The target is the PpiC domain of the chaperone SurA from Baumannia cicadellinicola subsp. Homalodisca coagulata.

Target sequence: NTTFNLSHMLIPLPEKPSRKQKNEAEALALFLMAQSEKQNDFRELAIKYSTDTQMLNSFSMIGIQHTKLPLILAKHLYGAQKGSVIGPIYSDIGIHILKVHD

Starting binder sequence: MTRAERIAERLDRLEDEAADFPEGDASDLVALIGLARIAAATNAPDEMFDYAMEQLARLVRQNPDLREIVEDLREIYEEIRRRQ

Predicted structure:
């Protein structure tokens, strides 16, 4: 019943990433989280890094119900405040970062 | 050996050296080494370099024993930046 205006970034990792691949994905996630907290232009960051590096998949999800999200993401939104940047969230397809807008 | 290969080797050596520090410091160094690999492989924006410089300064403030490895990593970041 709760709805969110979210931005989502995924830094893809293969199923069995090398140590370097994992470390690089983690480094990028921390950098993007820090940038997202300073600025409210999460989408511009995602576009920039997706275009230049092909290291990101990013989507904005406007008005999405909490129950429509995969559990791995939804469980991190409980109690989340507007403007929150949530992550890193690890999955078997990579590292997720969420930003809660409204 | 190409410039990119030299940078990659320097980063590998620093990662090996980072293991000699306490686990928290080592983890922080490994993160910044990984970010340097990304910066070397991409057209990294100024914000990535600014972030890295801020974090390197923080590490030395938290543990002055890191000064030498941080300075080595700072020099690598500066070399990467000059190429962009």
């Amino acid at each position: 019943n709760t709805t969110f205006n979210l931005s989502h970034m995924l830094i893809p990792l293969p199923e069995k990433p090398s140590r370097k691949q994992k470390n690089e994905a983690e480094a990028l996630a921390l950098f993007l989280m820090a940038q997202s907290e300073k600025q409210n232009d999460f989408r511009e960051l995602a576009i920039k890094y997706s275009t230049d590096t092909q290291m990101l998949n990013s989507f904005s999800m406007i008005g999405i119900q909490h129950t429509k999200l995969p559990l791995i993401l939804a469980k991190h939104l409980y109690g989340a405040q507007k403007g929150s940047v949530i992550g890193p969230i690890y999955s078997d397809i990579g590292i997720h970062i969420l930003k809660v807008h409204d | 050996m190409t410039r990119a290969e030299r940078i990659a080797e320097r980063l590998d050596r620093l990662e090996d050296e980072a293991a000699d520090f306490p686990e928290g410091d080592a983890s922080d160094l490994v993160a910044l080494i990984g970010l340097a690999r990304i910066a070397a492989a991409t057209n990294a924006p100024d914000e990535m370099f600014d972030y890295a410089m801020e974090q390197l300064a923080r590490l030395v403030r938290q543990n002055p024993d890191l000064r030498e490895i941080v300075e080595d990593l700072r020099e690598i970041y500066e070399e990467i930046r000059r190429r962009q």

All structures and binding effects here are computed rather than measured, and they may be mistaken.

The first mutant is E15L/E47D. The binder's Glu15 forms a salt bridge with target Arg19 and a hydrogen bond to Asn23, while its Glu47 rests against target Phe31. Swap in E15L/E47D and the binder ends up weaker in the prediction. Asp47 pairs with target Lys48 and hydrogen-bonds to Tyr49, but Leu15 finds no lasting partner. Binder Asp12 also loses its salt bridge to target Lys20, and some hydrophobic packing goes. The new polar contacts apparently cannot cover these losses, though neither edit can be blamed alone.

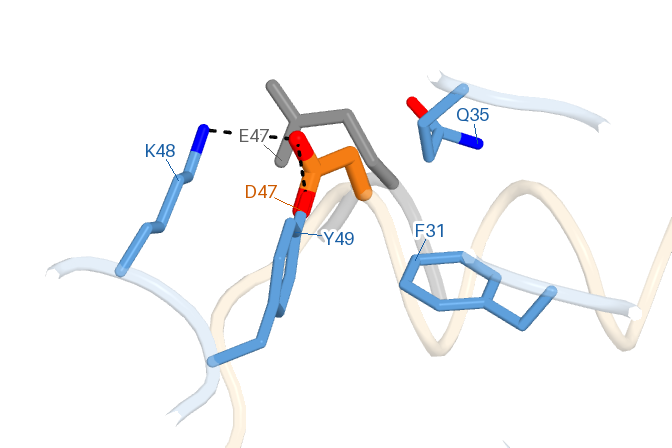
E47D near target Phe31, Gln35, Lys48 and Tyr49, with the old side chain gray, the new one orange and target residues blue. Dashes in these pictures mark polar contacts in a single prediction; the text counts only contacts that most of the models share.

E54S changes a glutamate on the binder's third helix that pairs with target Lys38. Here's the takeaway for E54S: predicted binding deteriorates. Serine, short and uncharged, makes no stable contact with the target. A new salt bridge between binder Glu47 and target Lys48 does not compensate, which suggests that a long acidic side chain is useful at position 54.

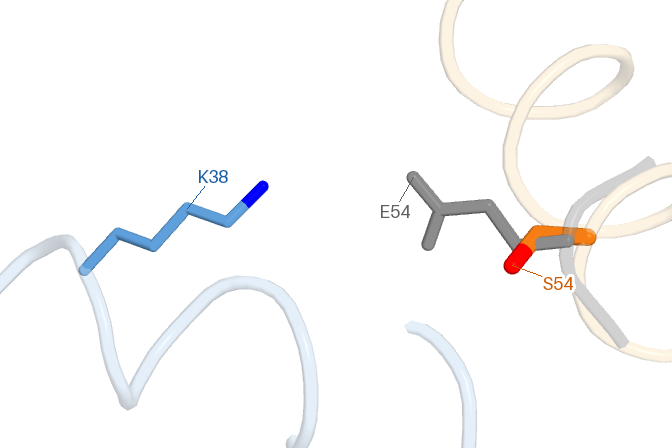
E54S beside target Lys38.

I38T/E54R combines another edit at Glu54 with one at Ile38, which sits on the binder's second helix against target Glu24, Leu28 and Met55. Binding to the target is modelled for this mutant, and the result is a large loss relative to the parent sequence. No reliable bound arrangement emerges. Threonine offers less nonpolar surface and arginine brings positive charge toward target Lys38, so either could be responsible.

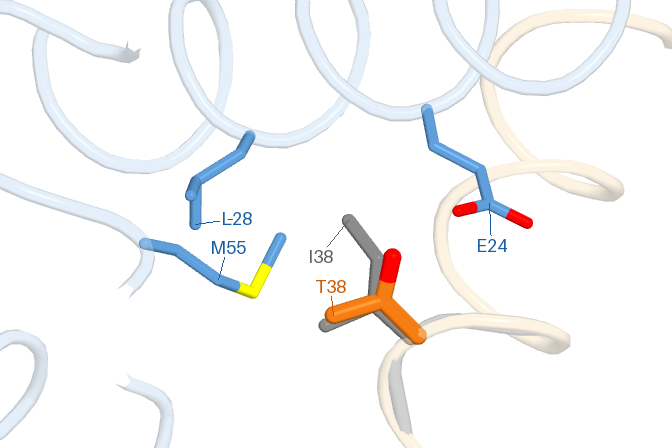
I38T overlaid on the parent pose, with target Glu24, Leu28 and Met55.

In D12N/R37W, both edited positions face target Lys20. Binder Asp12 forms a salt bridge with it, while binder Arg37 lies against it and Glu24, putting two positive charges close together. With these edits, the binder's predicted affinity falls sharply. The complex is too uncertain to read contacts from. Any relief of charge repulsion may be outweighed by the bulky tryptophan or by the loss of charge pairing.

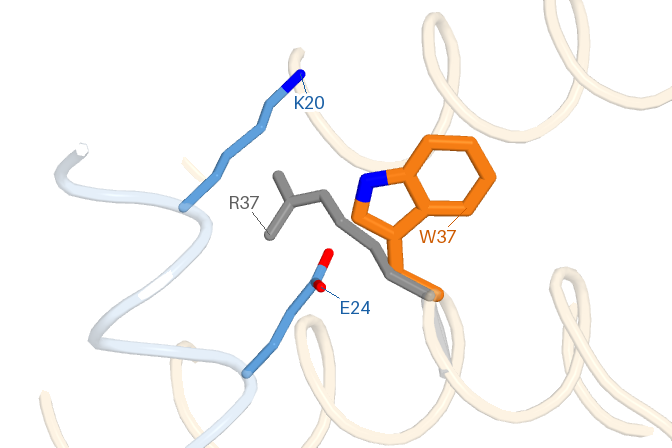
R37W overlaid on the parent pose, with target Lys20 and Glu24.

I38V/M48F edits Ile38, the binder's contact with target Leu28 and its neighbours, and Met48, which touches target Phe31 and Tyr49. Computed affinity after I38V/M48F stands far below that of the parent sequence. The binder cannot be placed with confidence. Both edits remain hydrophobic, so shape is the likely issue: valine has less reach than isoleucine, and phenylalanine is bulkier and stiffer than methionine.

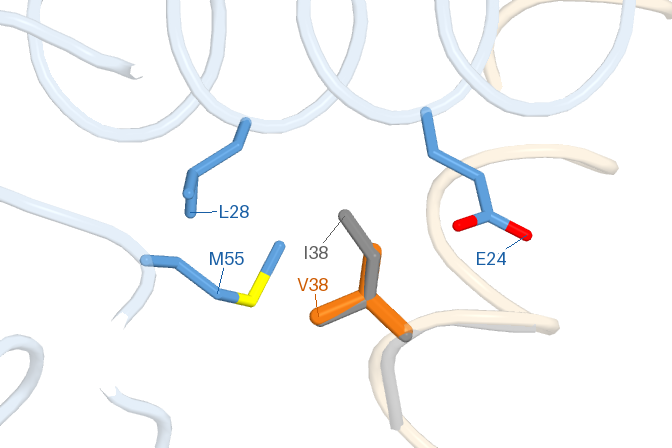
I38V overlaid on the parent pose, with target Glu24, Leu28 and Met55.

L35Y/M48I changes two binder residues that meet target Phe31. Leu35 also touches target Ala27, and Met48 also touches Tyr49. Swap in this pair and the binder is expected to end up much weaker, with no dependable pose. Tyrosine may crowd the space that leucine fills, and branched isoleucine may fit between aromatic rings less readily than flexible methionine.

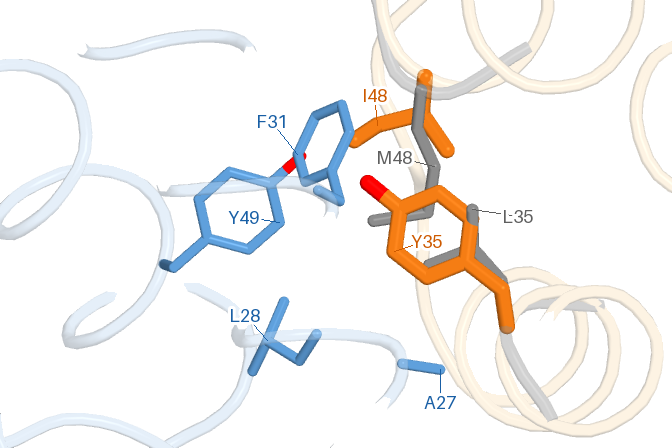
L35Y and M48I overlaid on the parent pose, with target Ala27, Leu28, Phe31 and Tyr49.

A31L/E47R replaces binder Ala31, which only grazes target Ala27 and Leu30, and binder Glu47, which lies against target Phe31. The takeaway for A31L/E47R is that modelled binding deteriorates severely. How this mutant would sit on the target is unresolved. Arg47 could be repelled by target Lys48, which can pair with an acid at this position, or Leu31 could fit poorly.

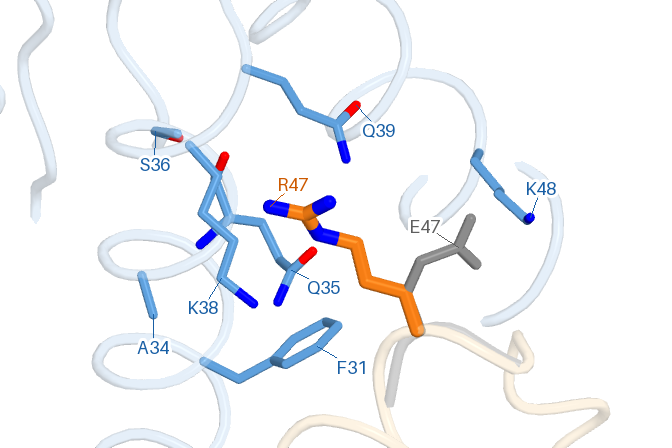
E47R overlaid on the parent pose, with target residues including Phe31, Gln35, Lys38 and Lys48.

I38D/E54R edits the binder's Ile38, next to target Glu24, Leu28 and Met55, and its Glu54, the partner of target Lys38. When binding is computed for this mutant, the result is a heavy loss against the parent sequence. There is no trustworthy pose. Each edit plausibly sets like charges together, Asp38 near target Glu24 and Arg54 near target Lys38, and aspartate is a poor match for a hydrophobic patch.

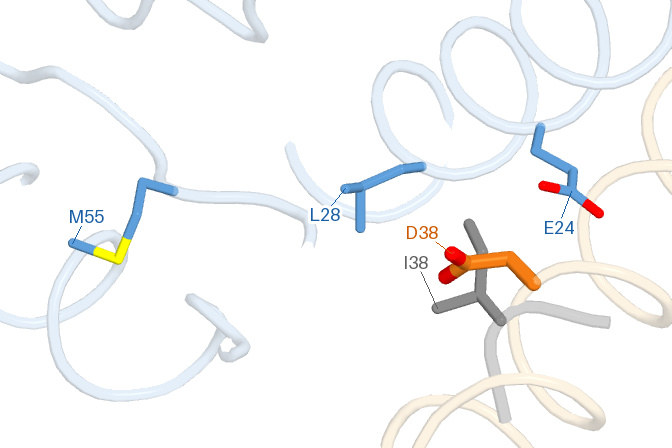
I38D with target Glu24, Leu28 and Met55.

Y51M changes a tyrosine on the binder's third helix that lies against target Phe31 and Ala34. Through this edit, predicted affinity for the target falls steeply, and the binder's placement becomes uncertain. Because the edit stands alone, it singles out Tyr51 as important. A broad, rigid ring probably covers this part of the target helix in a way that a thin, flexible chain cannot.

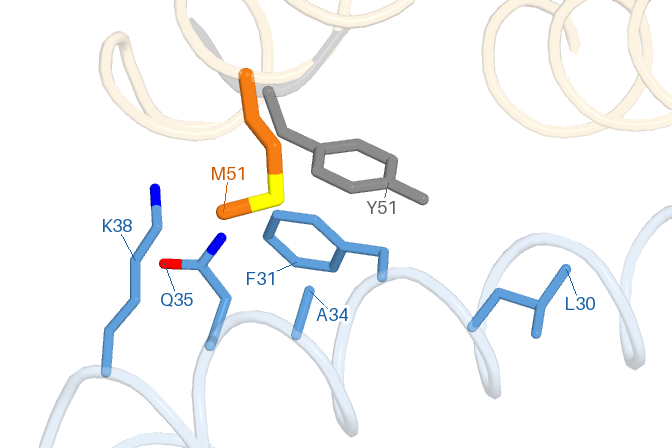
Y51M overlaid on the parent pose, with target Leu30, Phe31, Ala34, Gln35 and Lys38.

D12A/I38W replaces binder Asp12, paired with target Lys20, and binder Ile38, set against target Glu24, Leu28 and Met55. Expected affinity after D12A/I38W stands far below that of the parent sequence. No convincing complex is found. Tryptophan may be too large for the isoleucine's site, although the missing charge at position 12 could contribute.

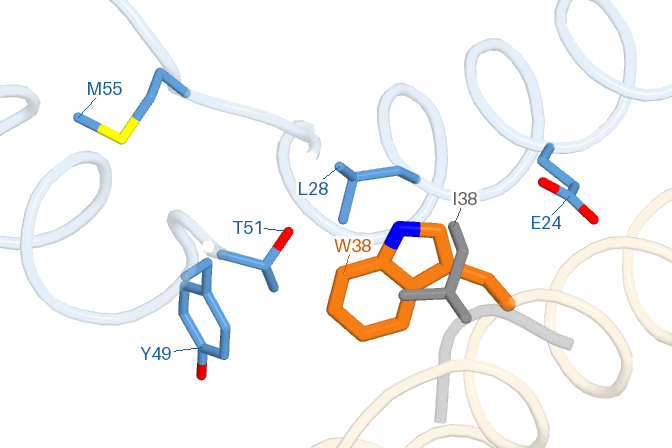
I38W with target Glu24, Leu28, Tyr49, Thr51 and Met55.

G34A adds a methyl group on the binder's second helix, where Gly34 makes only faint contact with target Glu24 and Ala27. Swap in G34A and the model gives a stronger binder. Ala34 now nestles against target Asn23 and Glu24. The methyl probably fills a small gap, and alanine also stabilizes helices better than glycine. The salt bridge from binder Asp12 to target Lys20 disappears, so it seems dispensable. G34A is carried forward into the parent sequence.

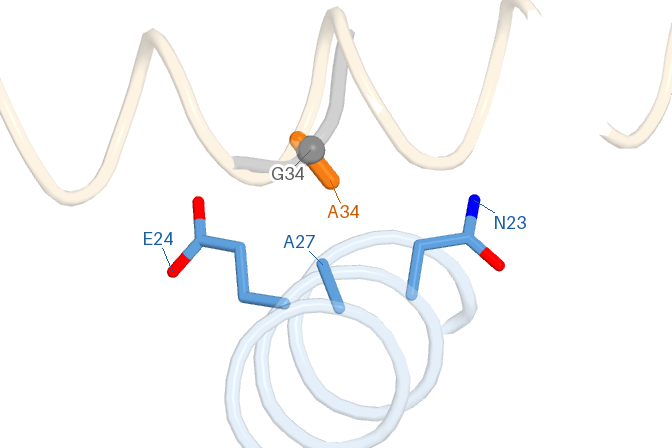
G34A with target Asn23, Glu24 and Ala27.

R37L/E54K alters two charged binder residues: Arg37, alongside target Lys20 and Glu24, and Glu54, paired with target Lys38. The takeaway here is that predicted binding deteriorates greatly. The pose is too doubtful to interpret. Lys54 would turn an attraction into a repulsion, and Leu37 gives up any attraction to target Glu24, but their effects cannot be separated.

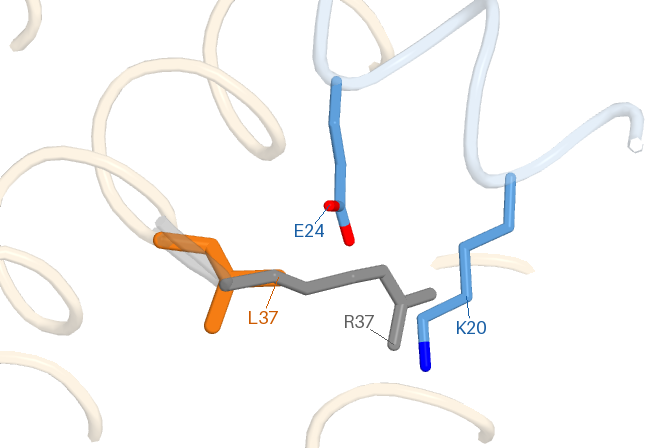
R37L overlaid on the parent pose, with target Lys20 and Glu24.

L35I/M48N edits binder Leu35 and Met48, which in the current parent sequence touch target Ala27 and Phe31, respectively. Binding is modelled for this mutant, and the result is a large drop from the parent sequence, without a well-defined complex. Short, polar asparagine is an unlikely substitute for methionine against an aromatic ring. Isoleucine keeps leucine's size but branches closer to the backbone, which may also disturb the fit.

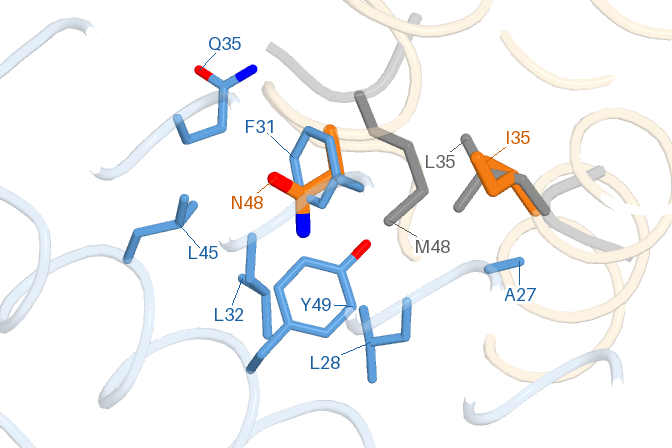
M48N and L35I overlaid on the parent pose, with target residues including Ala27, Leu28, Phe31 and Tyr49.

A34V/E54D enlarges binder Ala34, which touches target Asn23 and Glu24, and shortens binder Glu54, which reaches target Lys38. With the binder modified in this way, its computed affinity falls a long way. Val34 keeps alanine's contacts and adds target Ala27, but binder Leu35 loses Ala27 and binder Ile38 loses target Leu28. Asp54 has no consistent partner. Valine may prop the helices apart, and aspartate may be too short for the salt bridge despite its charge.

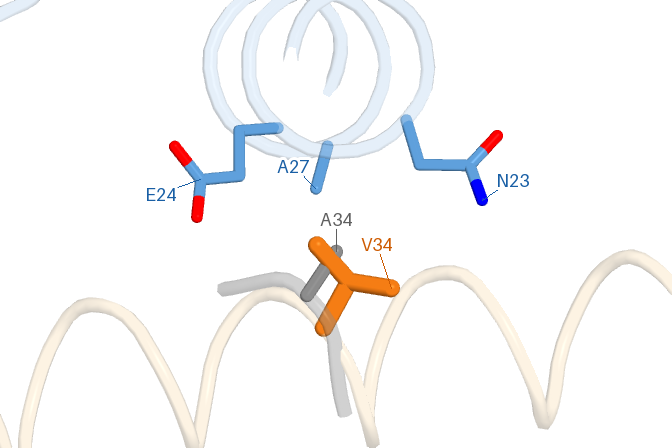
A34V with target Asn23, Glu24 and Ala27.

E15D/A31N changes two lightly engaged binder residues. Glu15 now only brushes target Asn23, and Ala31 skims target Ala27 and Leu30. Predicted affinity after E15D/A31N stands above that of the parent sequence. Asn31 settles against target Ala27, Asp15 makes no lasting contact, and binder Arg37 no longer has its charge close to target Lys20. Closer packing and less repulsion may explain the gain, but neither edit is tested alone. Both join the parent sequence.

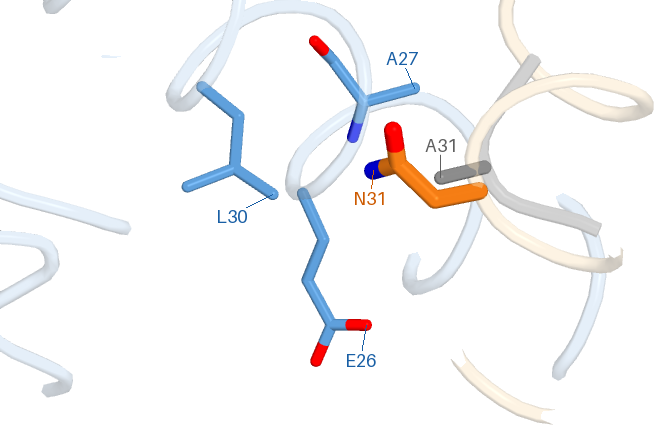
A31N with target Glu26, Ala27 and Leu30.

I38S replaces binder Ile38, which now rests on target Glu24 and Leu28. Swap in I38S and the binder is predicted to end up weaker. Ser38 holds no contact with the target, binder Asn31 comes away from target Ala27, and the charge of binder Arg37 again approaches target Lys20. This single edit suggests that isoleucine both covers its own patch and helps seat the second helix.

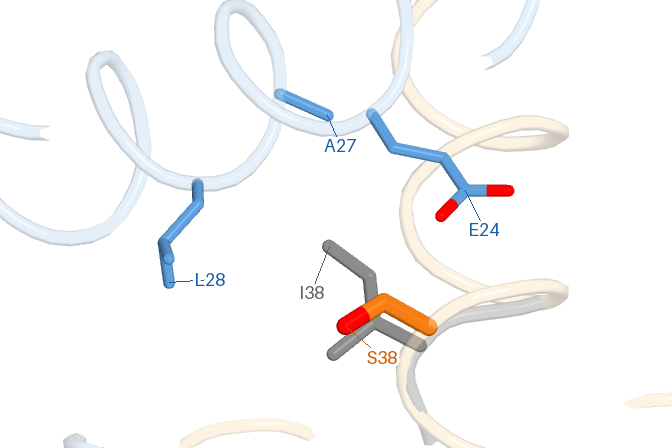
I38S with target Glu24, Ala27 and Leu28.

The best design overall carries E15D/A31N/G34A. It is predicted to bind far better than the starting binder, and its interface is modelled with confidence.

Final binder sequence: MTRAERIAERLDRLDDEAADFPEGDASDLVNLIALARIAAATNAPDEMFDYAMEQLARLVRQNPDLREIVEDLREIYEEIRRRQ

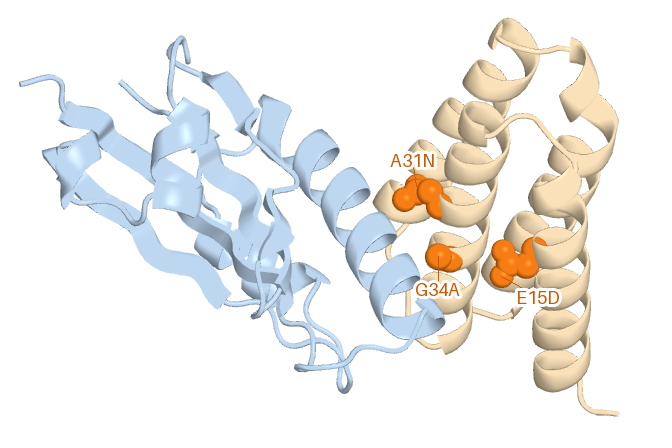
The whole final complex, with the target pale blue, the binder pale orange and the side chains that differ from the start as orange spheres.

The predictions favor a close fit along the target helix from Asn23 to Ala34. On the binder's second helix, that means alanine at 34 against target Asn23 and Glu24, isoleucine at 38 against Glu24 and Leu28, and Leu35 against Ala27, with Val30 touching Asn23. Asparagine at 31 also meets Ala27, though its benefit is seen only together with Asp15. On the third helix, the predictions favor aromatic Tyr51 and flexible, nonpolar Met48 against target Phe31. Between these helices, binder Thr42 touches target Thr51, and binder Pro45 touches target Lys48 and Tyr49.

Glutamate is the favored side chain at binder position 47, where it pairs with target Lys48. The same holds at 54, where every mutant with a replacement is predicted to bind less well, although the salt bridge to target Lys38 is not among the final design's contacts. The starting salt bridges from binder positions 12 and 15 appear optional.

The predictions argue most directly against losing the ring at 51, the hydrophobic bulk at 38 or the glutamate at 54. On the less certain evidence of paired edits, they also disfavor positive charge at 47 or 54, valine at 34, tryptophan at 37 or 38, and reshaping Leu35 or Met48.